# Mutating an antibody Fv against an archaeal Nmd3 N-terminal domain-containing protein

Target sequence: MSKSTHFNNPKYFEAIIQLRPYNQEVFEFIEKQIQNKNNQEYFISKIEELKTGIDIYFSSQRYARTLGQLLKRKFPKGELLITKKMHTRDRMTDRELSRATVLFRLKKKRDDVKEE

Starting Fv: VH: EVQLVESGGGLVKPGGSLRLSCAASGFKFMFHWMHWVRQTPEKRLEWVATINHSGTRTYFPDSVKGRFTISRDNAKNSLYLQMNSLRAEDTAVYYCARDSPVDSERYYNAIDVWGQGTTVTVSS VL: DIVMTQTPLSLSVTPGQPASISCKSSQRILNSYGDTYLNWYLQKPGQSPQLLIYYVSNRFSGVPDRFSGSGSGTDFTLKISRVEAEDVGVYYCMQDSGHPFTFGGGTKVEIK

Computed backbone of the complex, before any changes:
């Protein structure tokens, strides 16, 4: 049996991609990469809006790490930090899952401040 | 200030079609999964459709699969339900519903906002 | 599909007295992580449903602490420690641990 049963769960995630701050161009780039990959195993399961940015819950840890590298290449002034968190909270359901956090921090300068 | 306002309900004969709309305001619509949930005359609540934030993934129960489609236009902050091949059992109040993170520590989302509903009556 | 069965169908409560609503599922409510996504909603007369309790036992923002949820496996309970007039309406349990999402049949709470 394939592992496709995880992908029937729309809330499934293996990684959190953190954008700090929110940036529309960066977010659109991420969505374009996911669409171009055209793989049903690669999906955003939810987005959490925070005061400091957004958290993007993503289905694949491997591709989330790849997205981080693609972000660094596309936006080279950004800072990339990838960490691994063990989310083994309870073993009575036989579920053990490690998750990655892919933090992409981009300093956004205020253009109006520079021109005034 | 978060609002969901449904429209497009009405009376339709069996086999007919209707298109429901939901106008969203007061939040960043493009970040939220959205649902349609209906309430029958017997006051039962039934899930009808789900769409992810970008509109690239949709989900339906078997009772409506193949007859209903869900779509969204993030530029217009609008959610839609196209209902075809309507049956008497589809008679209900249809709610637009927002899915939101309600607990970051538990990574938990739930439906936290419902619209006022729009009534669909399927009758000869 | 997971069938959610609520009891009682209706409940008449003297103001200030406790109320208890049972929700039983036809099978264990687990998502692929092993989490139990069981929620409770209140629909006041003439209004849309509103979220009360999420993830079995957690009160949603603004919900008074007289509401509590508990349970595991297939058996879940909503309790109101002291029923007030504003608590009148229909209470629904809901599971969203897997598709299809399903609701209980509702429990109408009235003041006598």
């Amino acid at each position: 049996m394939s592992k496709s049963t995880h992908f029937n769960n729309p809330k499934y995630f293996e990684a959190i991609i953190q954008l700090r701050p929110y940036n529309q161009e960066v977010f659109e780039f991420i969505e374009k990469q996911i669409q171009n990959k055209n793989n049903q195993e690669y999906f955003i399961s939810k987005i959490e809006e925070l005061k400091t940015g957004i958290d993007i819950y993503f289905s694949s840890q491997r591709y989330a790490r790849t997205l981080g590298q693609l972000l660094k290449r596309k936006f080279p002034k950004g800072e990339l930090l990838i960490t691994k968190k063990m989310h083994t909270r309870d073993r009575m359901t036989d579920r053990e899952l490690s998750r990655a956090t892919v933090l992409f921090r981009l300093k956004k300068k205020r253009d109006d401040v520079k021109e005034e | 200030e978060v609002q969901l306002v449904e429209s497009g309900g009405g009376l339709v004969k069996p086999g007919g079609s209707l298109r429901l709309s939901c106008a969203a305001s007061g939040f960043k619509f493009m970040f939220h999964w959205m649902h349609w949930v209906r309430q029958t005359p017997e006051k039962r609540l039934e899930w009808v459709a789900t769409i992810n934030h970008s509109g690239t993934r949709t989900y339906f129960p078997d009772s409506v699969k193949g007859r209903f489609t869900i779509s969204r236009d993030n530029a217009k902050n609008s959610l839609y339900l196209q209902m075809n091949s309507l049956r008497a059992e589809d008679t209900a109040v249809y709610y637009c519903a927002r899915d939101s993170p309600v607990d970051s520590e538990r990574y938990y989302n739930a439906i936290d906002v419902w619209g006022q509903g729009t009534t669909v009556t399927v009758s000869s | 599909d997971i069938v959610m069965t609520q009891t009682p169908l209706s409940l008449s409560v003297t103001p200030g007295q406790p109320a208890s609503i049972s929700c039983k599922s036809s099978q264990r409510i687990l998502n692929s992580y092993g989490d139990t996504y069981l929620n409770w909603y209140l629909q006041k007369p003439g209004q849309s449903p509103q979220l009360l309790i999420y993830y079995v036992s957690n009160r949603f923002s603004g919900v008074p602490d007289r509401f509590s949820g508990s349970g595991s496996g297939t058996d879940f309970t909503l309790k109101i420690s002291r029923v007030e007039a504003e608590d009148v309406g229909v209470y629904y349990c809901m599971q969203d641990s897997g598709h299809p999402f399903t609701f209980g049949g509702g429990t109408k709470v009235e003041i006598k």

Binder residues carry H: for the heavy chain or L: for the light chain, and target residues have no prefix. Numbering is sequential along each chain and follows no antibody scheme. All structures and outcomes here were predicted by computation, not measured, and real binding may differ.

In the starting model, CDR-H1 and CDR-H2 covered a largely hydrophobic patch of the Nmd3 domain protein around F27, I44 and I47. CDR-H3 lay along K46 and E48, while the light chain met the loop from N9 to F13.

## Trial 1: H:R57Y + H:N109Y

H:R57Y + H:N109Y yielded a far looser predicted binder than the reference (the best design so far, here the starting Fv). H:R57 had hydrogen-bonded to the Q40 backbone, and the H:N109 backbone to K11. The variant could not be placed reliably, so neither tyrosine could be singled out.

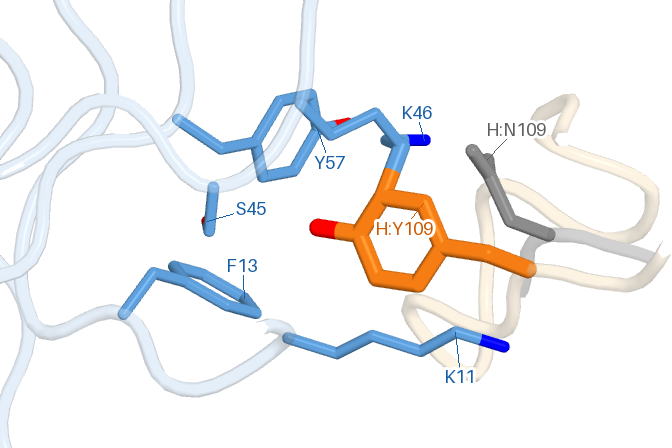
H:N109Y, with the old side chain in gray, the new one in orange and target residues including K11 and K46 in blue. Throughout, dashed lines are the polar contacts of just the one model drawn; the discussion ignores those that don't recur across predictions.

## Trial 2: H:H53L + H:Y59M

The H:H53L + H:Y59M variant was predicted to bind far more weakly than the reference. In CDR-H2, H:H53 had hydrogen-bonded to E31 and rested against I44 and I47, while H:Y59 had met P10. The mutant complex was too uncertain to show which change mattered.

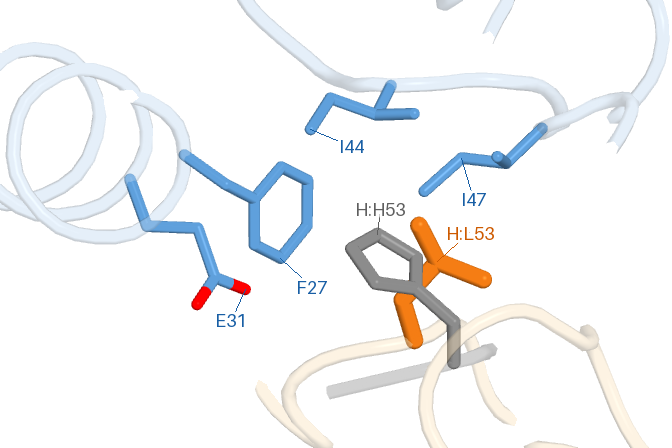
H:H53L beside target F27, E31, I44 and I47.

## Trial 3: H:Y107G

The H:Y107G mutation severely compromised predicted affinity. This CDR-H3 tyrosine had lain against F13, I16, Y57 and H87, with its backbone bonded to K46. Glycine removed the ring and may have loosened the loop, but no dependable binding geometry emerged to confirm that.

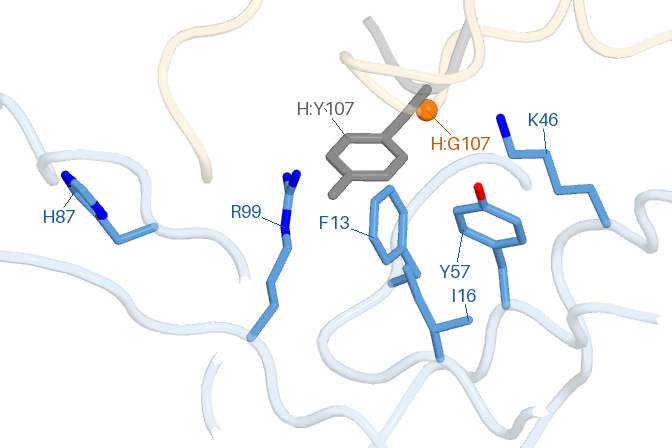
H:Y107G among target F13, I16, K46, Y57 and H87.

## Trial 4: L:H99F

L:H99F yielded a tighter predicted binder and was carried forward. Phenylalanine kept this CDR-L3 position's contact with P10, and its backbone gained a hydrogen bond to the N8 backbone. L:F101 also reached P10. A less polar ring plausibly suited the proline and helped seat the loop.

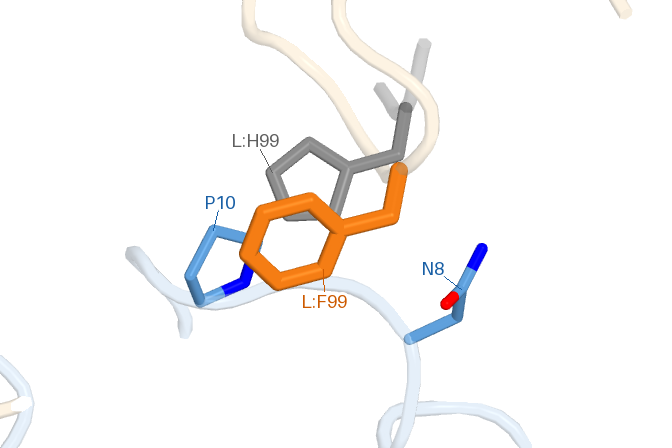
L:H99F next to target N8 and P10.

## Trial 5: H:Y107V + H:N109E

Set against the new reference, H:Y107V + H:N109E was a far weaker binder in the prediction. The tyrosine had contacted F13, I16 and Y57, and the asparagine K11 and K46. Glutamate might seem suited to those lysines, but the variant had no reliable placement, leaving the cause unresolved.

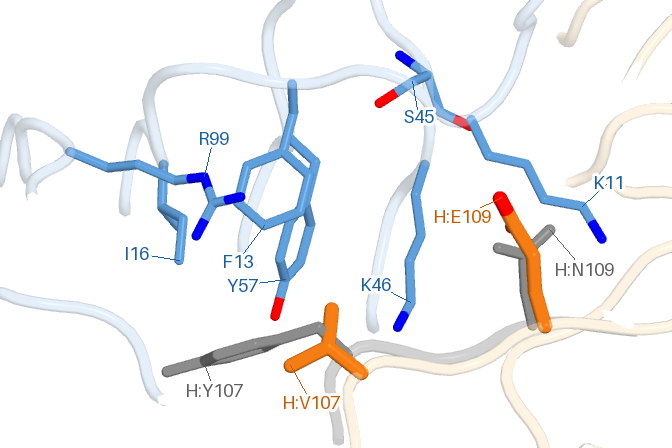
H:Y107V + H:N109E with target K11, F13, I16, K46 and Y57.

## Trial 6: L:Y37W

The L:Y37W mutation reduced computed affinity. The CDR-L1 tyrosine had leaned against K11, and tryptophan kept that contact while also reaching N9. The contacts did not explain the loss.

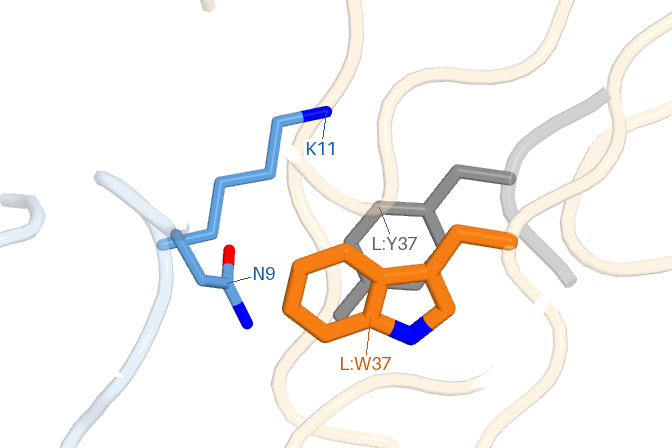
L:Y37W beside target N9 and K11.

## Trial 7: H:H53G + L:Y33H

H:H53G + L:Y33H gave a looser modelled binder. Glycine surrendered the hydrogen bond to E31 and the packing against I44 and I47. In CDR-L1, histidine retained Y12 but lost T88 and L97. Both sites shed contacts, so either could have contributed.

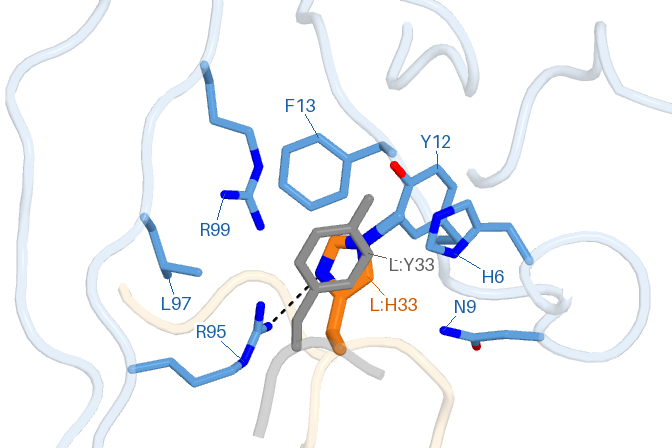
L:Y33H near target Y12, F13, L97 and R99.

## Trial 8: L:S32G

The L:S32G variant was predicted to bind about as well as the reference and was not kept. The serine's hydrogen bond to target H6 gave way to glancing contacts with N9 and D90, while H:R57 gained bonds to the N39 and Y42 backbones. The serine's bond seemed either minor or compensated.

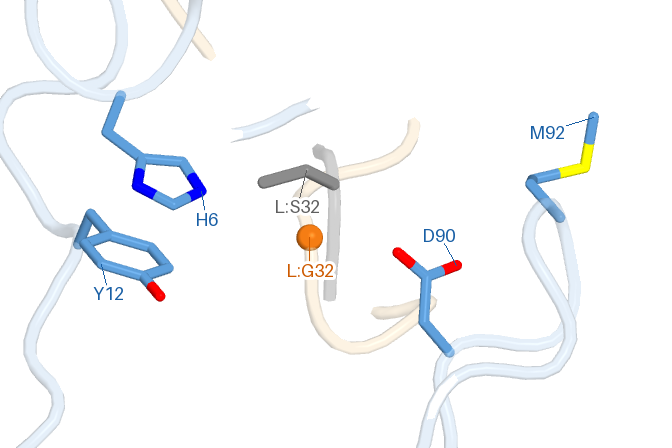
L:S32G with target H6, Y12, D90 and M92.

## Trial 9: H:H53P

The H:H53P mutation sharply lowered predicted affinity. Proline lost E31 and I47 and only grazed I44. Packing also lapsed between H:Y107 and I16 and between L:D96 and K11, suggesting that proline's constrained backbone disturbed the fit beyond CDR-H2.

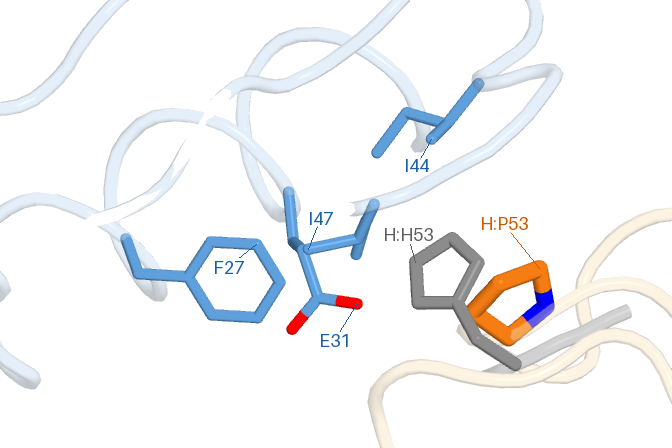
H:H53P facing target F27, E31, I44 and I47.

## Trial 10: H:H53Y

H:H53Y yielded a looser predicted binder. Tyrosine still touched E31, I44 and I47 and added F27, but the hydrogen bond to E31 disappeared. Although H:R57 gained a bond to the N39 backbone, the larger ring may have fitted this patch less comfortably.

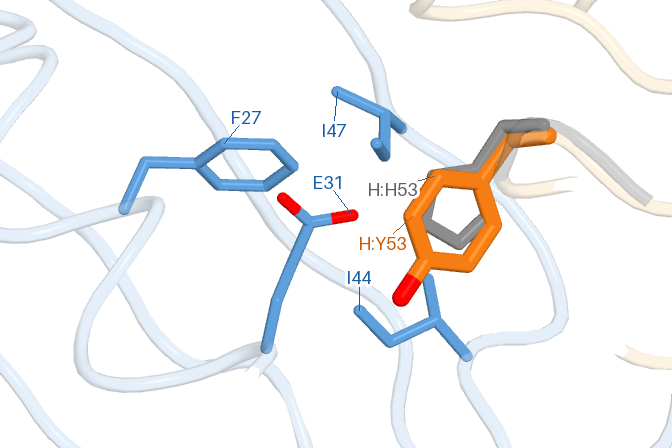
H:H53Y with target F27, E31, I44 and I47.

## Trial 11: H:Y107G + H:N109S

The H:Y107G + H:N109S variant was a stronger predicted binder and became the reference, retaining L:H99F. Glycine gave up the ring contacts but preserved the backbone bond to K46. Serine kept the backbone bond to K11 and added one through its hydroxyl. Elsewhere, H:D99 formed a salt bridge with K11 and H:R57 bonded to the N39 and Y42 backbones, while H:M30 left F27.

H:Y107G alone had fared very badly in trial 3, so its effect apparently depended on context. The smaller serine may have let CDR-H3 settle differently, although L:H99F was also present this time.

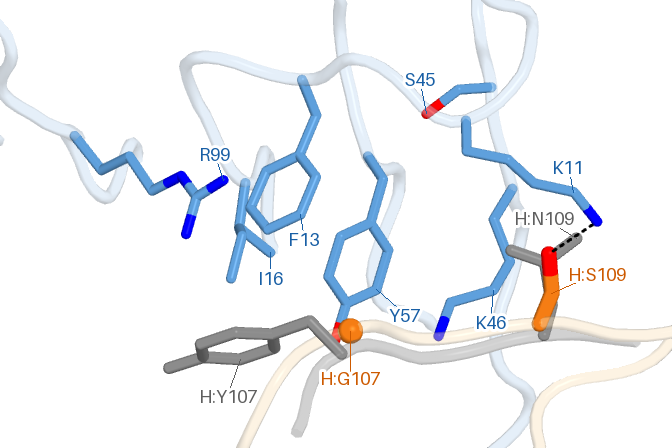
H:Y107G + H:N109S among target K11, F13, I16, K46 and Y57.

## Trial 12: H:Y108L + L:F99Y

Together, H:Y108L + L:F99Y compromised modelled affinity. H:L108 made a backbone hydrogen bond to K46, which the tyrosine had only brushed. L:Y99 stayed against P10 but lost N8, and H:W33 lost its bond to the I44 backbone. Those losses may have outweighed the gain, but neither mutation was tested alone.

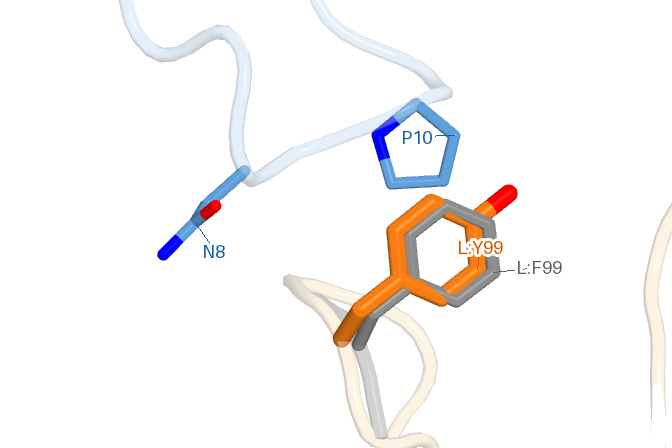
L:F99Y beside target N8 and P10.

## Trial 13: H:S109D

H:S109D yielded a far looser predicted binder. Aspartate replaced the hydroxyl bond to K11 with salt bridges to K11 and K46. However, the bridges from H:D99 to K11 and from H:K28 to E49 disappeared. The new carboxylate may have competed with H:D99 and been costly to strip of water.

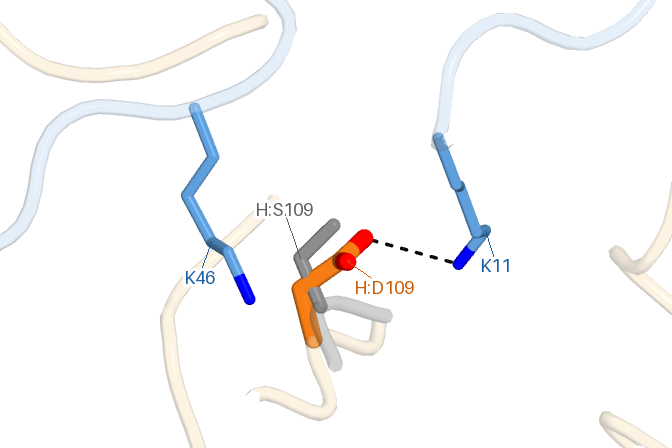
H:S109D with target K11 and K46.

## Trial 14: L:Y33V

The L:Y33V variant was roughly equivalent to the reference in predicted binding and was not adopted. Valine held Y12 and L97 but gave up H87, S98 and R99, and salt bridges from H:D99 to K11 and L:D35 to R99 were lost. New contacts from L:N31 and L:S32 to N9, and from H:M30 to F27, may have compensated.

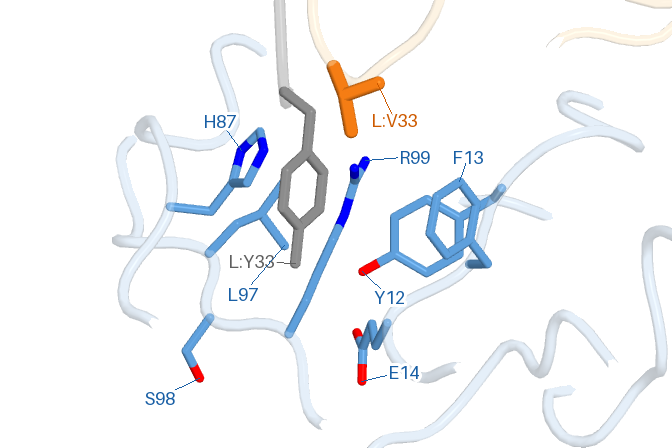
L:Y33V near target Y12, H87, L97, S98 and R99.

## Trial 15: H:W33I + L:Y33L

The H:W33I + L:Y33L pair lowered expected affinity. Isoleucine kept P10 and S45 but lacked the indole NH to bond with the I44 backbone, and leucine retained only Y12. Despite added packing around P10 and K11, H:R57 lost its bonds to N39 and Y42, and H:S109 its side-chain bond to K11. The cost could not be assigned to either mutation.

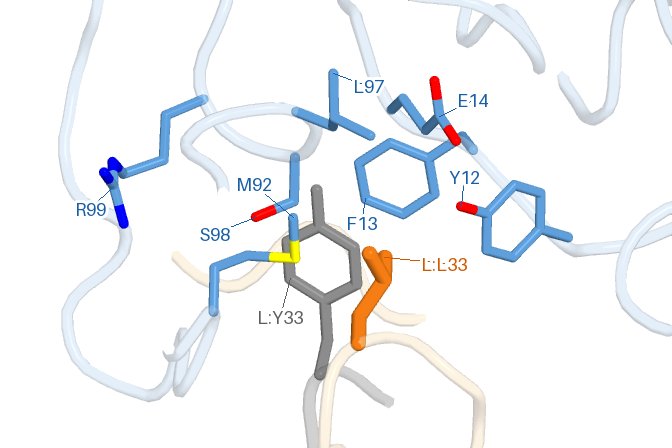
L:Y33L near target Y12, F13, L97 and R99.

## Trial 16: H:H53L

H:H53L yielded a predicted binder on a par with the reference, which stayed unchanged. Leucine preserved the packing against I44 and I47 without bonding to E31, and H:K28 lost its salt bridge to E49. Taken with glycine, proline and tyrosine, this suggested that a medium-sized side chain mattered more than the hydrogen bond. It also cast suspicion on H:Y59M in trial 2, though the background differed.

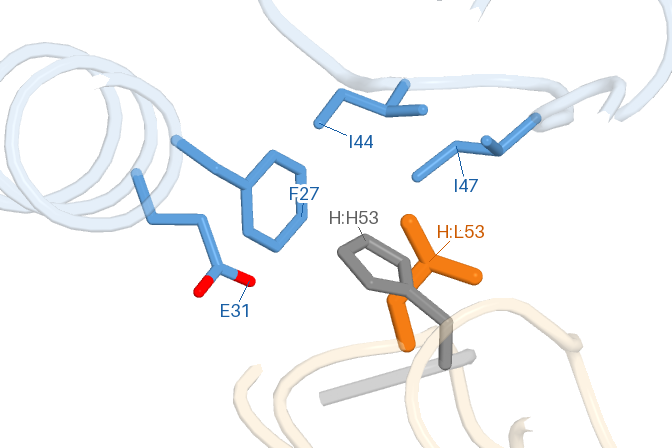
H:H53L alongside target F27, E31, I44 and I47.

## Trial 17: H:P101V

The H:P101V variant was a stronger computed binder and was kept. Proline had touched only E48, whereas valine reached both K46 and E48, and H:M30 regained F27. The branched side chain probably covered more of the aliphatic stems of these charged residues, perhaps helped by a freer CDR-H3 backbone.

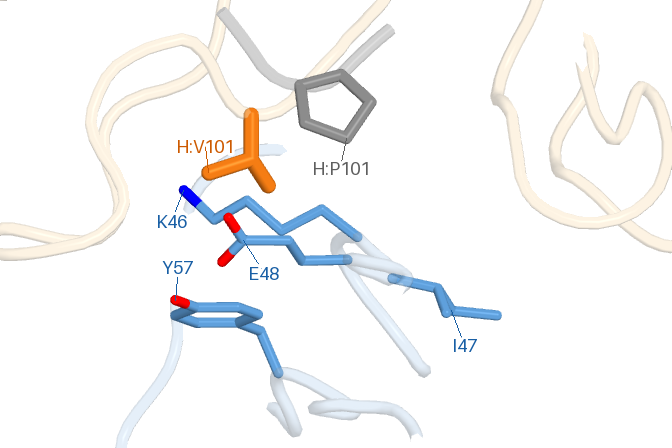
H:P101V beside target K46, I47, E48 and Y57.

## Final design: H:P101V + H:Y107G + H:N109S + L:H99F

The best design overall was predicted to bind far better than the starting Fv, and its interface was modelled with confidence.

Final Fv: VH: EVQLVESGGGLVKPGGSLRLSCAASGFKFMFHWMHWVRQTPEKRLEWVATINHSGTRTYFPDSVKGRFTISRDNAKNSLYLQMNSLRAEDTAVYYCARDSVVDSERGYSAIDVWGQGTTVTVSS VL: DIVMTQTPLSLSVTPGQPASISCKSSQRILNSYGDTYLNWYLQKPGQSPQLLIYYVSNRFSGVPDRFSGSGSGTDFTLKISRVEAEDVGVYYCMQDSGFPFTFGGGTKVEIK

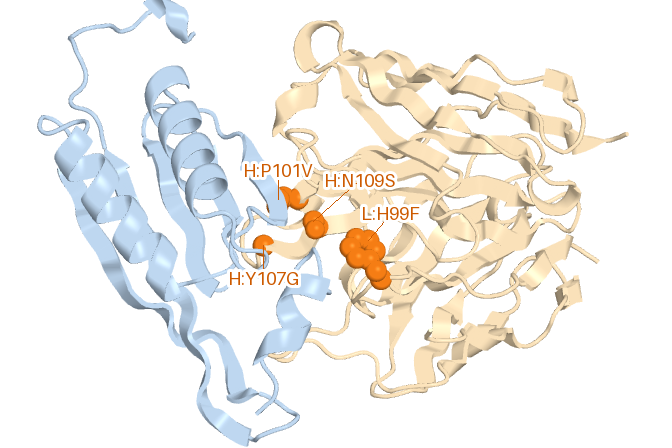
The whole final complex, with the target in pale blue, the binder in pale orange and side chains that differ from the start as orange spheres.

## What this target wants from a binder

Around N8 to K11, the predictions favored phenylalanine at L:99 against P10, with H:D99 and L:D96 pairing with K11. In CDR-H3, they favored valine at H:101 across K46 and E48, and a small, neutral hydrogen-bonding serine at H:109 together with glycine at H:107.

On the hydrophobic patch, the preferred models placed aromatic H:F31 against Y22, F27, I47 and I54, and a medium-sized histidine or leucine at H:53 against I44 and I47. H:W33 and H:R57 donated hydrogen bonds to the target backbone, though their contributions, like that of H:F31, were never isolated. CDR-L1 tolerated glycine at L:32 and valine at L:33.

The predictions disfavored aspartate at H:109 (and possibly glutamate), proline or tyrosine at H:53, tryptophan at L:37, and glycine at H:107 without its accompanying mutations. Extra bulk or a complementary charge did not in itself improve predicted binding.